Scientist: The starting design is a nanobody against a bacterial AAA+ ATPase domain-containing protein, with both chains numbered sequentially.

Target: MRCNGTAPITLAFAHLNLRFNPFGELDPQERARVAVLPPLEVRSGEVVQVMGEAGRGKTTHLLAWHAATPASGYEYVPEGSDRLRTRDLPTVFFADEVQRLCRRDLDRLFRSVDRLVIATHADLAPLARRPVRTLVLEGLDLDKLEGIVSRRIEAARRGAGPVPSLSRASLAALIRRFGDDLRSLEAHLYEVFQSLEEPCDVEV

Nanobody: EVQLVESGGGLVQAGGSLGLSCSASGLTFRLNIMGWYRQAPGKQREFVARISVSGYPSYADTVKGRFTISRDNAKNTVYLQMNSLKPEDTAVYYCSSNEDYFIEYWGQGTLVTVSS

Co-folded model of the target and the binder:
């Protein structure tokens, strides 16, 4: 079954067996069911080191986790700087581009923060002198995108029966077009779902 | 609470076959990538197989053609059929469930011993 075409605007999405556009804003309860970025658990005394190539979403992940963590701090070390600007480091701290810091500030960071999350291009675990858990962002692959899209659509399901779906070919096309830019990818799917006329394999 | 419980491990002769299963609870099984990893004593845990939410399988090169992963969403169970077993397949086999970027749940493991 295929669908792709111009349809009248339908605010209820009932024609798709959906309660709302899966790629729009979610209420808090729906958001918990389809979390794009999982909550990060950082143990007392632990450093979580987030590694990945440029453009793998390290900053996006740190910002999302910071926003979800009350009383935490965040700092991005800009290019050309080697200094930590935050003076009063909180118990939970998120530090981005940490490999840029001079050794003194890096040591201060590792000594002063109980639950530390760092984003870095270089493995800093040997310098931390405390437990480090390393998370590598390998980017968006086909199986992961399929899971994300499926969870968003199922969270919006109205009842039993067919809902729109994306083939693996369509998912691959999205990865080729958007790479790791999940936000732009989801915005594109929002527009696609606004135009769908029936539950079907979605053309992208 | 998520629980993954493996079964089917045991002792088998080289060239033999063994089927593993993993029952999952506390998660929306059909929306999770399911997988198998293994760890021999003194070695790093290594990827064996995974199966996507739509049922698309992927395998490590060392097991392609000998192992088959499958899932039964009605039973919340993932399977690993292991054929033409070799002594180097001896390991503890762990079931995994992947929901998102790097949220992973792990089972307790089941020991597979392949004797020559």
């Amino acid at each position: 079954m295929r669908c792709n075409g111009t349809a009248p605007i339908t605010l209820a999405f009932a024609h798709l067996n959906l309660r709302f556009n899966p790629f729009g804003e979610l209420d808090p309860q729906e958001r918990a069911r389809v979390a794009v970025l999982p909550p990060l658990e950082v143990r007392s005394g632990e450093v979580v080191q987030v590694m990945g190539e440029a453009g793998r979403g390290k900053t996006t992940h740190l910002l999302a986790w910071h926003a979800a963590t009350p009383a935490s701090g965040y700092e991005y070390v800009p290019e050309g700087s080697d200094r930590l600007r935050t003076r009063d480091l909180p118990t939970v701290f998120f530090a981005d581009e940490v490999q840029r810091l001079c050794r003194r500030d890096l040591d201060r960071l590792f000594r002063s923060v109980d639950r530390l999350v760092i984003a870095t291009h270089a493995d800093l675990a040997p310098l931390a002198r405390r437990p480090v858990r390393t998370l590598v962002l390998e980017g968006l692959d086909l199986d992961k995108l399929e899971g994300i899209v499926s969870r968003r659509i199922e969270a919006a399901r109205r009842g039993a029966g067919p809902v729109p779906s994306l083939s693996r070919a369509s998912l691959a096309a999205l990865i080729r077009r958007f790479g790791d830019d999940l936000r732009s990818l989801e915005a594109h799917l929002y527009e696609v779902f606004q135009s769908l006329e029936e539950p079907c394999d979605v053309e992208v | 609470e998520v629980q993954l419980v493996e079964s089917g491990g045991g002792l088998v002769q080289a060239g033999g076959s063994l089927g593993l299963s993993c029952s999952a609870s506390g998660l929306t099984f059909r929306l999770n990538i399911m997988g198998w990893y293994r760890q021999a004593p003194g070695k790093q845990r290594e990827f064996v197989a995974r199966i996507s939410v739509s049922g698309y399988p992927s395998y490590a090169d060392t097991v392609k053609g000998r192992f088959t992963i499958s899932r039964d969403n009605a039973k919340n169970t993932v399977y690993l059929q292991m054929n033409s077993l070799k002594p180097e397949d001896t390991a503890v086999y762990y079931c995994s469930s992947n929901e998102d970027y790097f949220i992973e749940y792990w089972g307790q493991g089941t020991l597979v011993t392949v004797s020559s």

How does it sit?

Colleague: CDR1 and CDR2 lie along the target's charged helix from D143 to E154. In CDR3, F102 nestles among the target's H61, W65, L135 and L137. The structures and outcomes here are all computed, with binding judged by a model's interface score rather than by experiment.

Scientist: Take L31D+Y56S. The binder's L31 touches the target's S150, R151 and E154, and Y56 rests against the target's R168.

Colleague: This candidate is far inferior by the score to its parent, the best design so far. The model cannot place it reliably. Both mutations remove contact surface, and aspartate might repel E154.

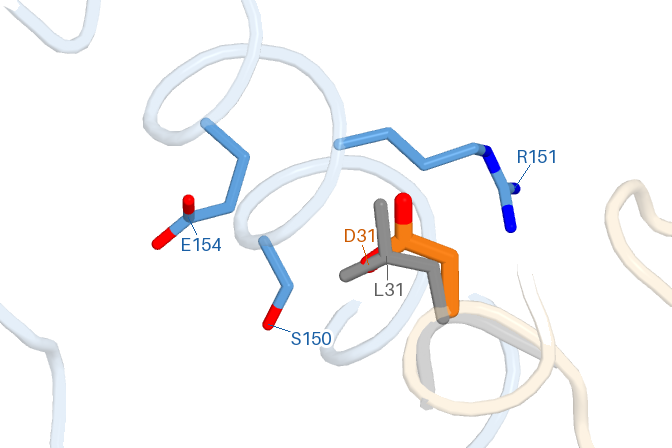
L31D near S150, R151 and E154, overlaid on the parent's pose, with old side chains gray, new ones orange and target residues blue. Throughout, dashed lines are the polar contacts of just the one model drawn; some don't hold up in repeat predictions, and the text doesn't count them.

Scientist: What about S52L+D100E+Y101N? S52 hydrogen-bonds to the target's E146, D100 touches P38, and Y101 contacts L182 and K144.

Colleague: The predicted effect is strongly negative, and the pose is uncertain. Losing the serine hydroxyl or the aromatic ring could matter, but these mutations can't be separated.

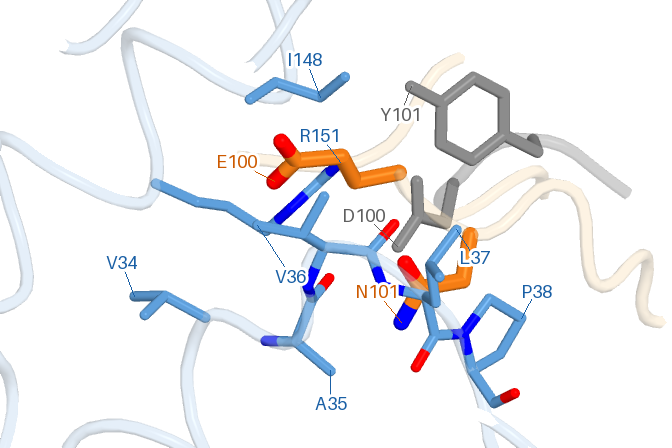
Y101N and D100E near the target's P38, I148 and R151, overlaid on the parent's pose.

Scientist: And S52T+S58V+Y101W? Besides those contacts at 52 and 101, S58 grazes the target's D143.

Colleague: It is expected to be a much weaker binder, with no dependable placement. Threonine keeps a hydroxyl, but its branch, or tryptophan's bulk, may fit poorly.

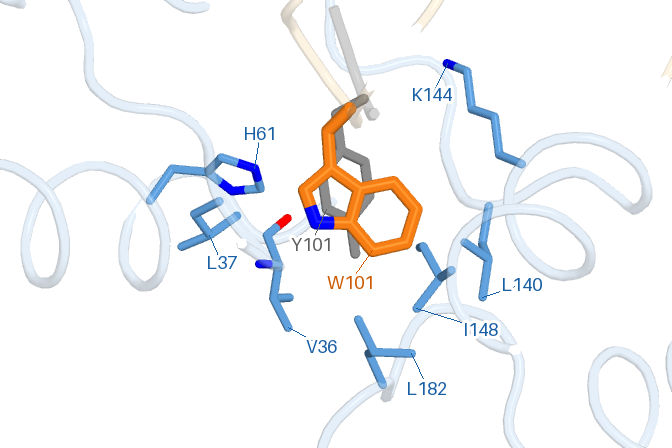
Y101W near the target's L140, K144 and L182, overlaid on the parent's pose.

Scientist: Next is S52A+S54T+D100Y. Both serines hydrogen-bond to E146, and D100 meets P38.

Colleague: By the score it is far inferior, and its position is unresolved. Altering both serines may disturb the hold on E146, though the large tyrosine is also suspect.

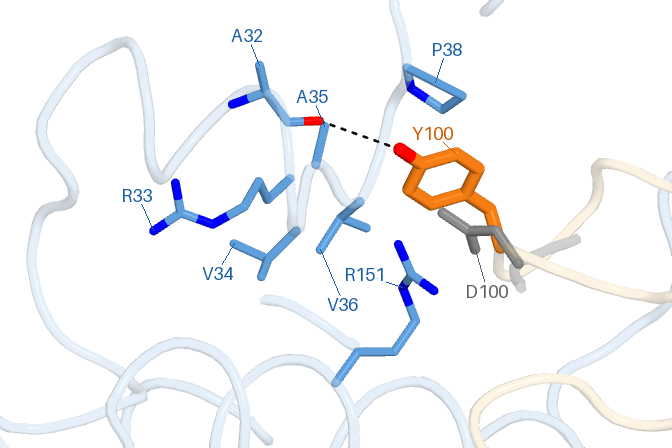
D100Y near the target's V34, P38 and R151.

Scientist: How does R30E+S52A+Y56L fare? The binder's R30 forms a salt bridge with E154, while S52 meets E146 and Y56 meets R168.

Colleague: The predicted effect is heavily negative, with no trustworthy pose. Putting an acid opposite E154 is one plausible cause.

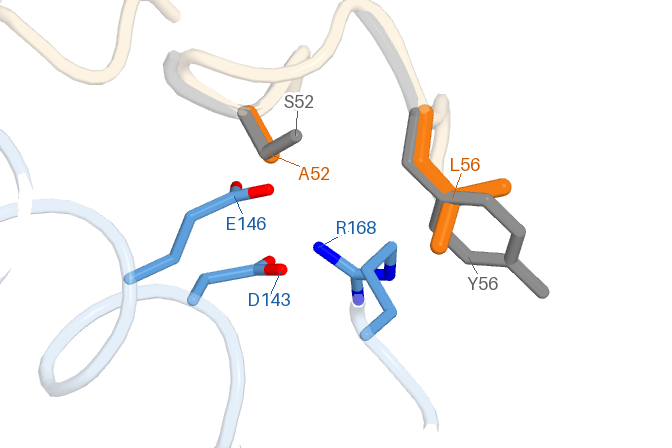
S52A and Y56L near the target's D143, E146 and R168, overlaid on the parent's pose.

Scientist: Consider Y56L+D100A+F102E. These replace the contacts with R168, P38 and the patch around W65, respectively.

Colleague: It is inferior by the score, and the model settles on no placement. Glutamate seems ill suited to that largely hydrophobic patch, though it isn't tested alone.

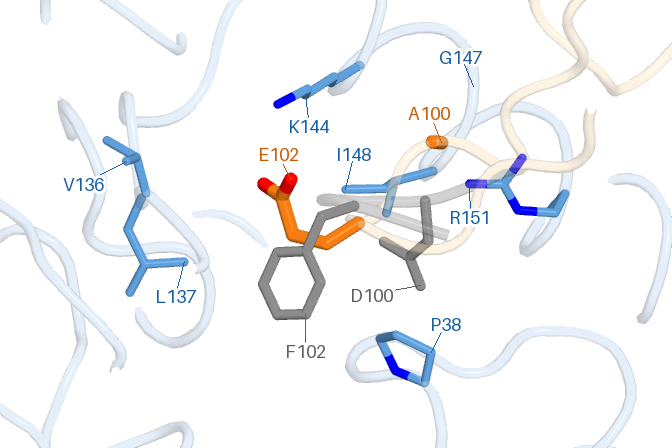
F102E and D100A near the target's P38, L137 and I148, overlaid on the parent's pose.

Scientist: What about Y101L alone? The tyrosine touches L182 and has a backbone hydrogen bond with K144.

Colleague: This is expected to be a stronger binder and becomes the parent. The pose shifts, and leucine only brushes the target's L137. The binder's W106 now touches V136 and hydrogen-bonds to T134's backbone, while E99 trades its backbone bond with R151 for a salt bridge. The benefit probably comes from this reseating.

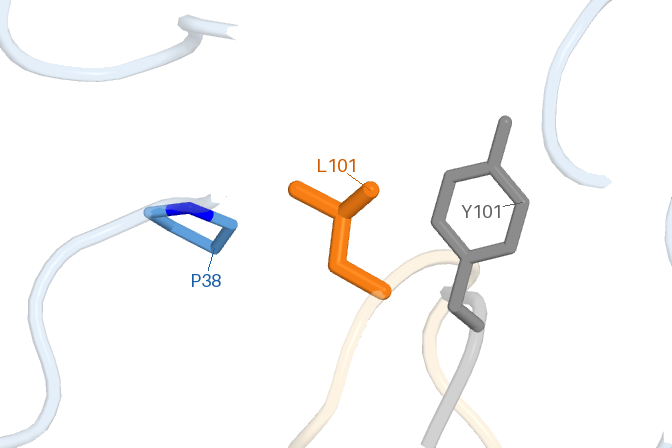
Y101L with the target's P38, showing the old binder overlaid on the new pose.

Scientist: Then V53I+Y56R+D100G. V53 lies against E146 and G147, Y56 against R168, and D100 now skims I148.

Colleague: The predicted effect is positive, so all three carry forward. I53 keeps valine's contacts, and R56 forms a salt bridge with D143 despite the like charge of nearby R168. G100 lightly touches K144 and I148. The binder's N32 gains a hydrogen bond to R151, and L101 settles against L137 and I148. However, the S52–E146 hydrogen bond and the R50–E138 and E99–R151 salt bridges go. The new charge pair or a more flexible CDR3 could explain the gain.

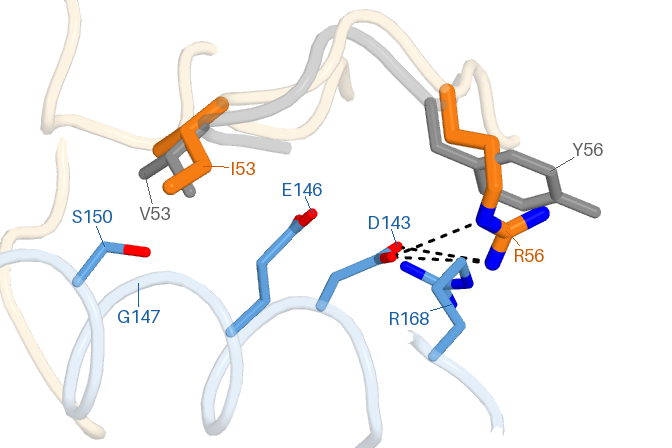
V53I and Y56R near the target's D143, E146, G147 and R168.

Scientist: And N98L? The binder's N98 only grazes K144.

Colleague: That is inferior by the score. Leucine makes fuller contact with K144, but the pose moves, the framework's Y37 loses its hydrogen bond to E138, and L101 leaves L137. New contacts elsewhere apparently don't compensate.

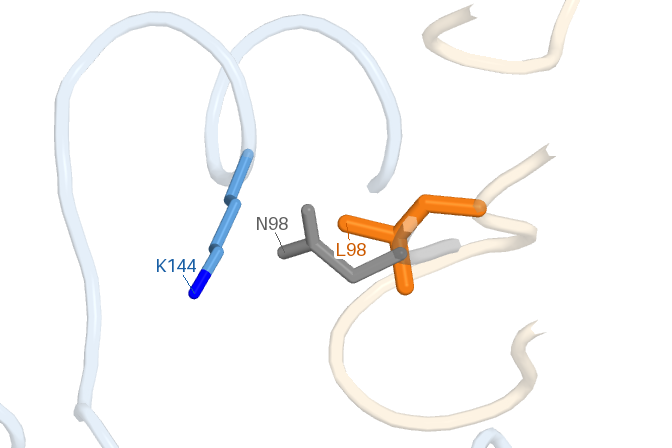
N98L beside the target's K144.

Scientist: Next, L31I+I53V+S58L. L31 touches R151 and E154, with a backbone hydrogen bond to R151. I53 meets E146 and G147, and S58 brushes D143.

Colleague: A much weaker binder is expected. V53 keeps its contacts, but I31 scarcely reaches its partners, L58 has no stable contact, and N32 loses its bond to R151. Branching close to the backbone at 31 may unseat CDR1.

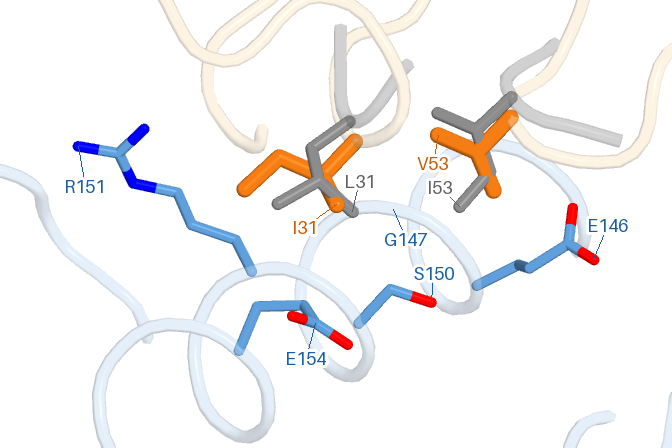
I53V and L31I near the target's E146, G147, R151 and E154.

Scientist: What of R50W+S54N? The binder's R50 forms salt bridges with D141 and D143, close to positive K144, and S54 bonds to E146.

Colleague: The predicted effect is sharply negative, with no reliable pose. Tryptophan cannot replace arginine's charge beside those acids, and asparagine may fit E146 less well.

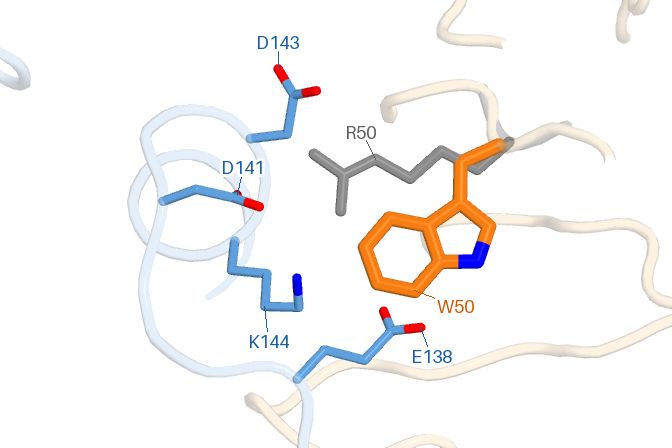
R50W near the target's E138, D141 and D143, overlaid on the parent's pose.

Scientist: And S52N+G100Q? S52 rests against D143, and G100 skims K144 and I148.

Colleague: It is far inferior by the score, and its placement is unclear. Either larger side chain might disturb its loop.

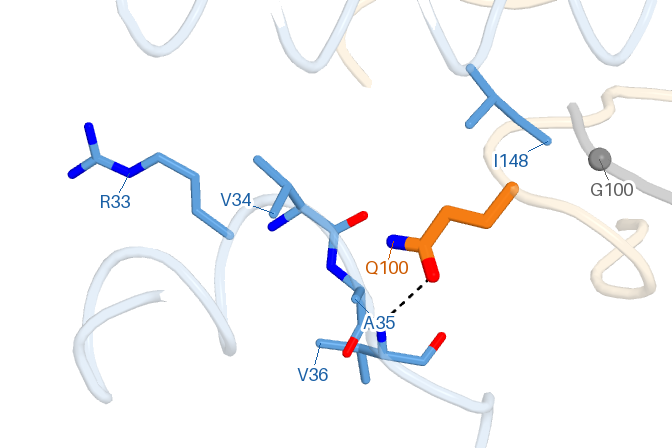
G100Q near the target's V34, A35 and I148.

Scientist: Now F102W+E104K. F102 sits among H61, W65, L135 and L137, and the binder's E104 touches L135.

Colleague: This candidate is superior by the score and becomes the parent. W102 keeps those neighbors and also reaches the target's V50 and V136, while K104 just brushes T134 and L135. The binder's N98 gains a hydrogen bond to E138, and R50 switches from D141 and D143 to E138. The larger ring plausibly fills the patch better, though lysine may contribute.

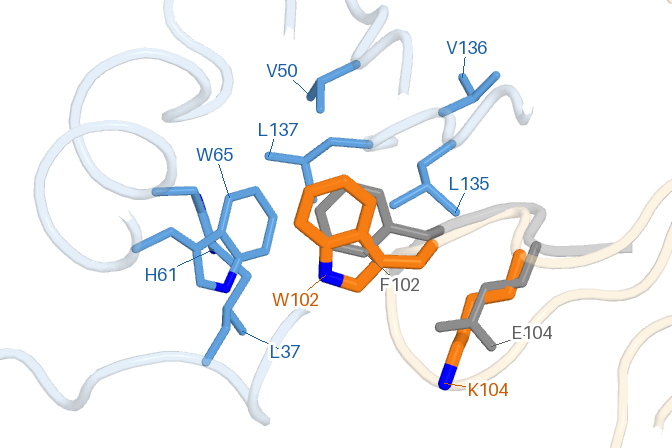
F102W and E104K near the target's V50, H61, W65 and L135.

Scientist: What about N98L+L101Y? N98 now bonds to E138. L101 pairs its backbone with E138's and touches L140, K144, I148 and L182.

Colleague: The predicted effect is strongly negative. L98 contacts K144 but cannot keep the side-chain bond to E138. Y101 touches G139, L140 and L182 but loses the backbone pairing, and W102 leaves V50. CDR3 seems to sit less well despite new salt bridges elsewhere, and each mutation agrees with its earlier single comparison.

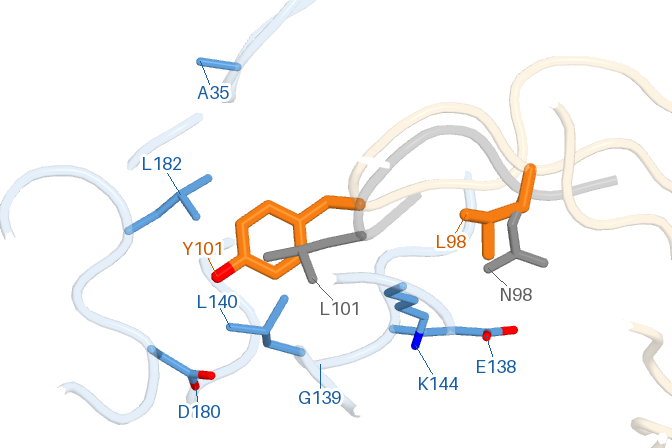
L101Y and N98L near the target's E138, L140, K144 and L182.

Scientist: Take I33Y+L101F+I103S. I33 touches D143 and K144, and L101 sits as just described. I103 contacts V136 and E138, pairing its backbone with V136's.

Colleague: It is expected to bind far more weakly, and no clear pose emerges. The rings may crowd the interface, while serine gives up hydrophobic contact.

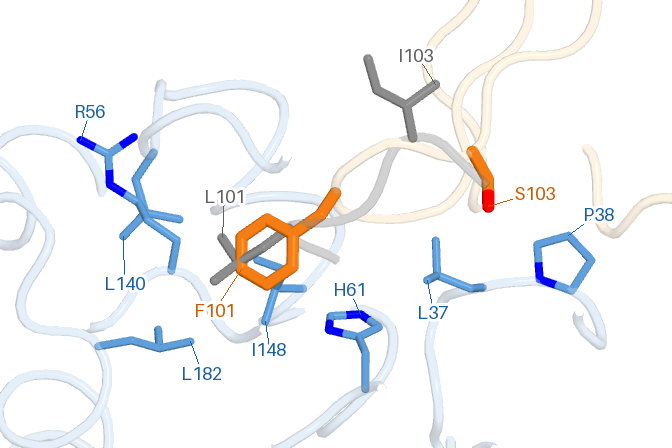
L101F and I103S near the target's L37, L140, I148 and L182.

Scientist: And G100A, where glycine only skims K144 and I148?

Colleague: By the score it is far inferior. Alanine adds a faint contact with V34, while R30 loses close contact with E154 and L31 with R151. Earlier parents carry aspartate here, so size alone is an incomplete explanation. The present loop may need glycine's backbone freedom.

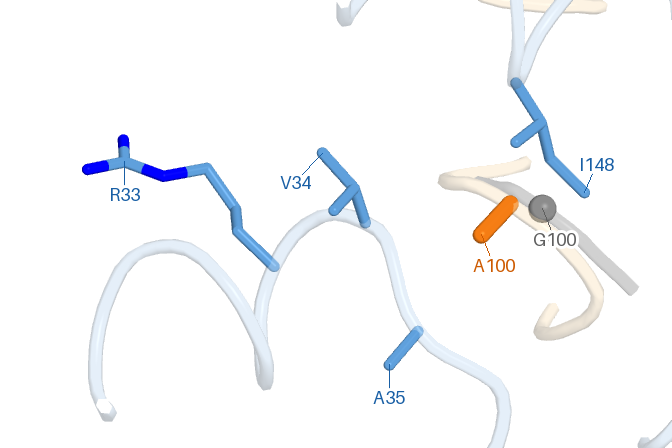
G100A near the target's V34, A35 and I148.

Scientist: How about R30S+L31T+E99S? R30 pairs with E154, L31 touches S150, R151 and E154, and E99 lies against R151.

Colleague: The predicted effect is severely negative, leaving the pose undetermined. Shortening all three side chains probably strips contact from that end of the helix.

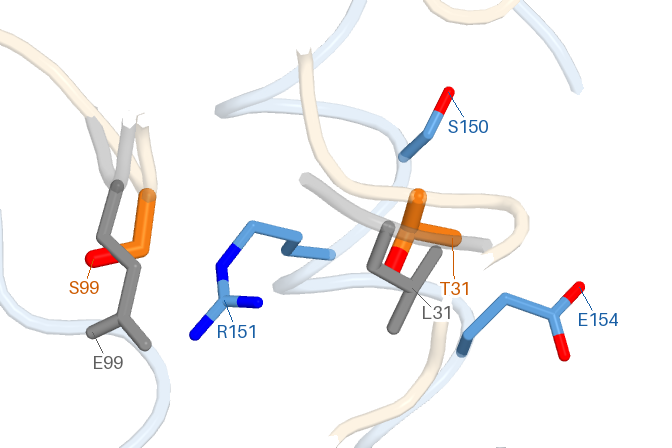
L31T and E99S near the target's S150, R151 and E154.

Scientist: And S52R? The serine rests against D143.

Colleague: A much weaker binder is expected, without a credible placement. Nearby acids might seem to invite arginine, but every candidate replacing this serine falls far behind. It may offer the right combination of size and polarity, although only arginine is tested alone.

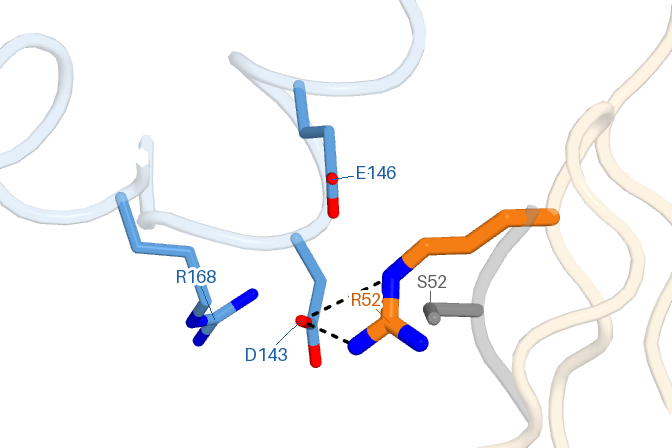
S52R near the target's D143, E146 and R168.

Scientist: Which design is best overall?

Colleague: The one carrying V53I+Y56R+D100G+Y101L+F102W+E104K. It is far superior to the start by the score, with a confidently predicted interface.

Final design: EVQLVESGGGLVQAGGSLGLSCSASGLTFRLNIMGWYRQAPGKQREFVARISISGRPSYADTVKGRFTISRDNAKNTVYLQMNSLKPEDTAVYYCSSNEGLWIKYWGQGTLVTVSS

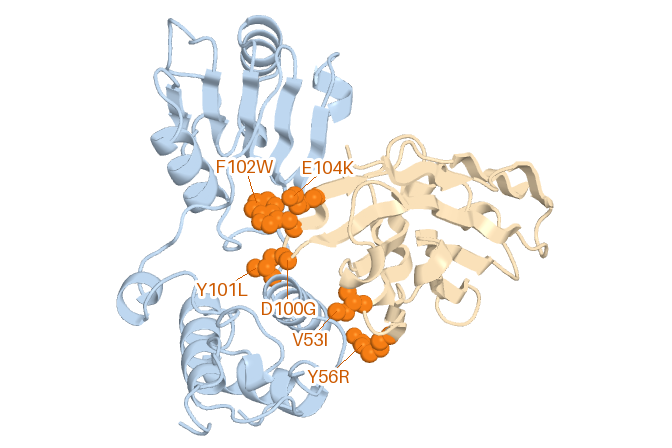
The final complex, with the target pale blue, the binder pale orange and side chains that differ from the start as orange spheres.

Scientist: So what does this target want from a binder?

Colleague: In CDR3, the predictions favor glycine at 100, leucine at 101 against the target's L140, I148 and L182, and a large aromatic at 102 in the patch around W65. The backbones of L101 and I103 pair with the target's E138 and V136, and W106 bonds to T134.

Along the helix, they favor arginines at 30 and 56 facing E154 and D143, leucine at 31, hydrophobic side chains at 33 and 53, and serines at 52 and 54. The binder's Y37, R50 and N98 supply polar partners for E138.

They argue against replacing S52, adding even a methyl at 100, or putting leucine at 98 or an aromatic at 101. Acids at 30, 31 or 102 also look unfavorable, though that evidence comes only from combined mutations.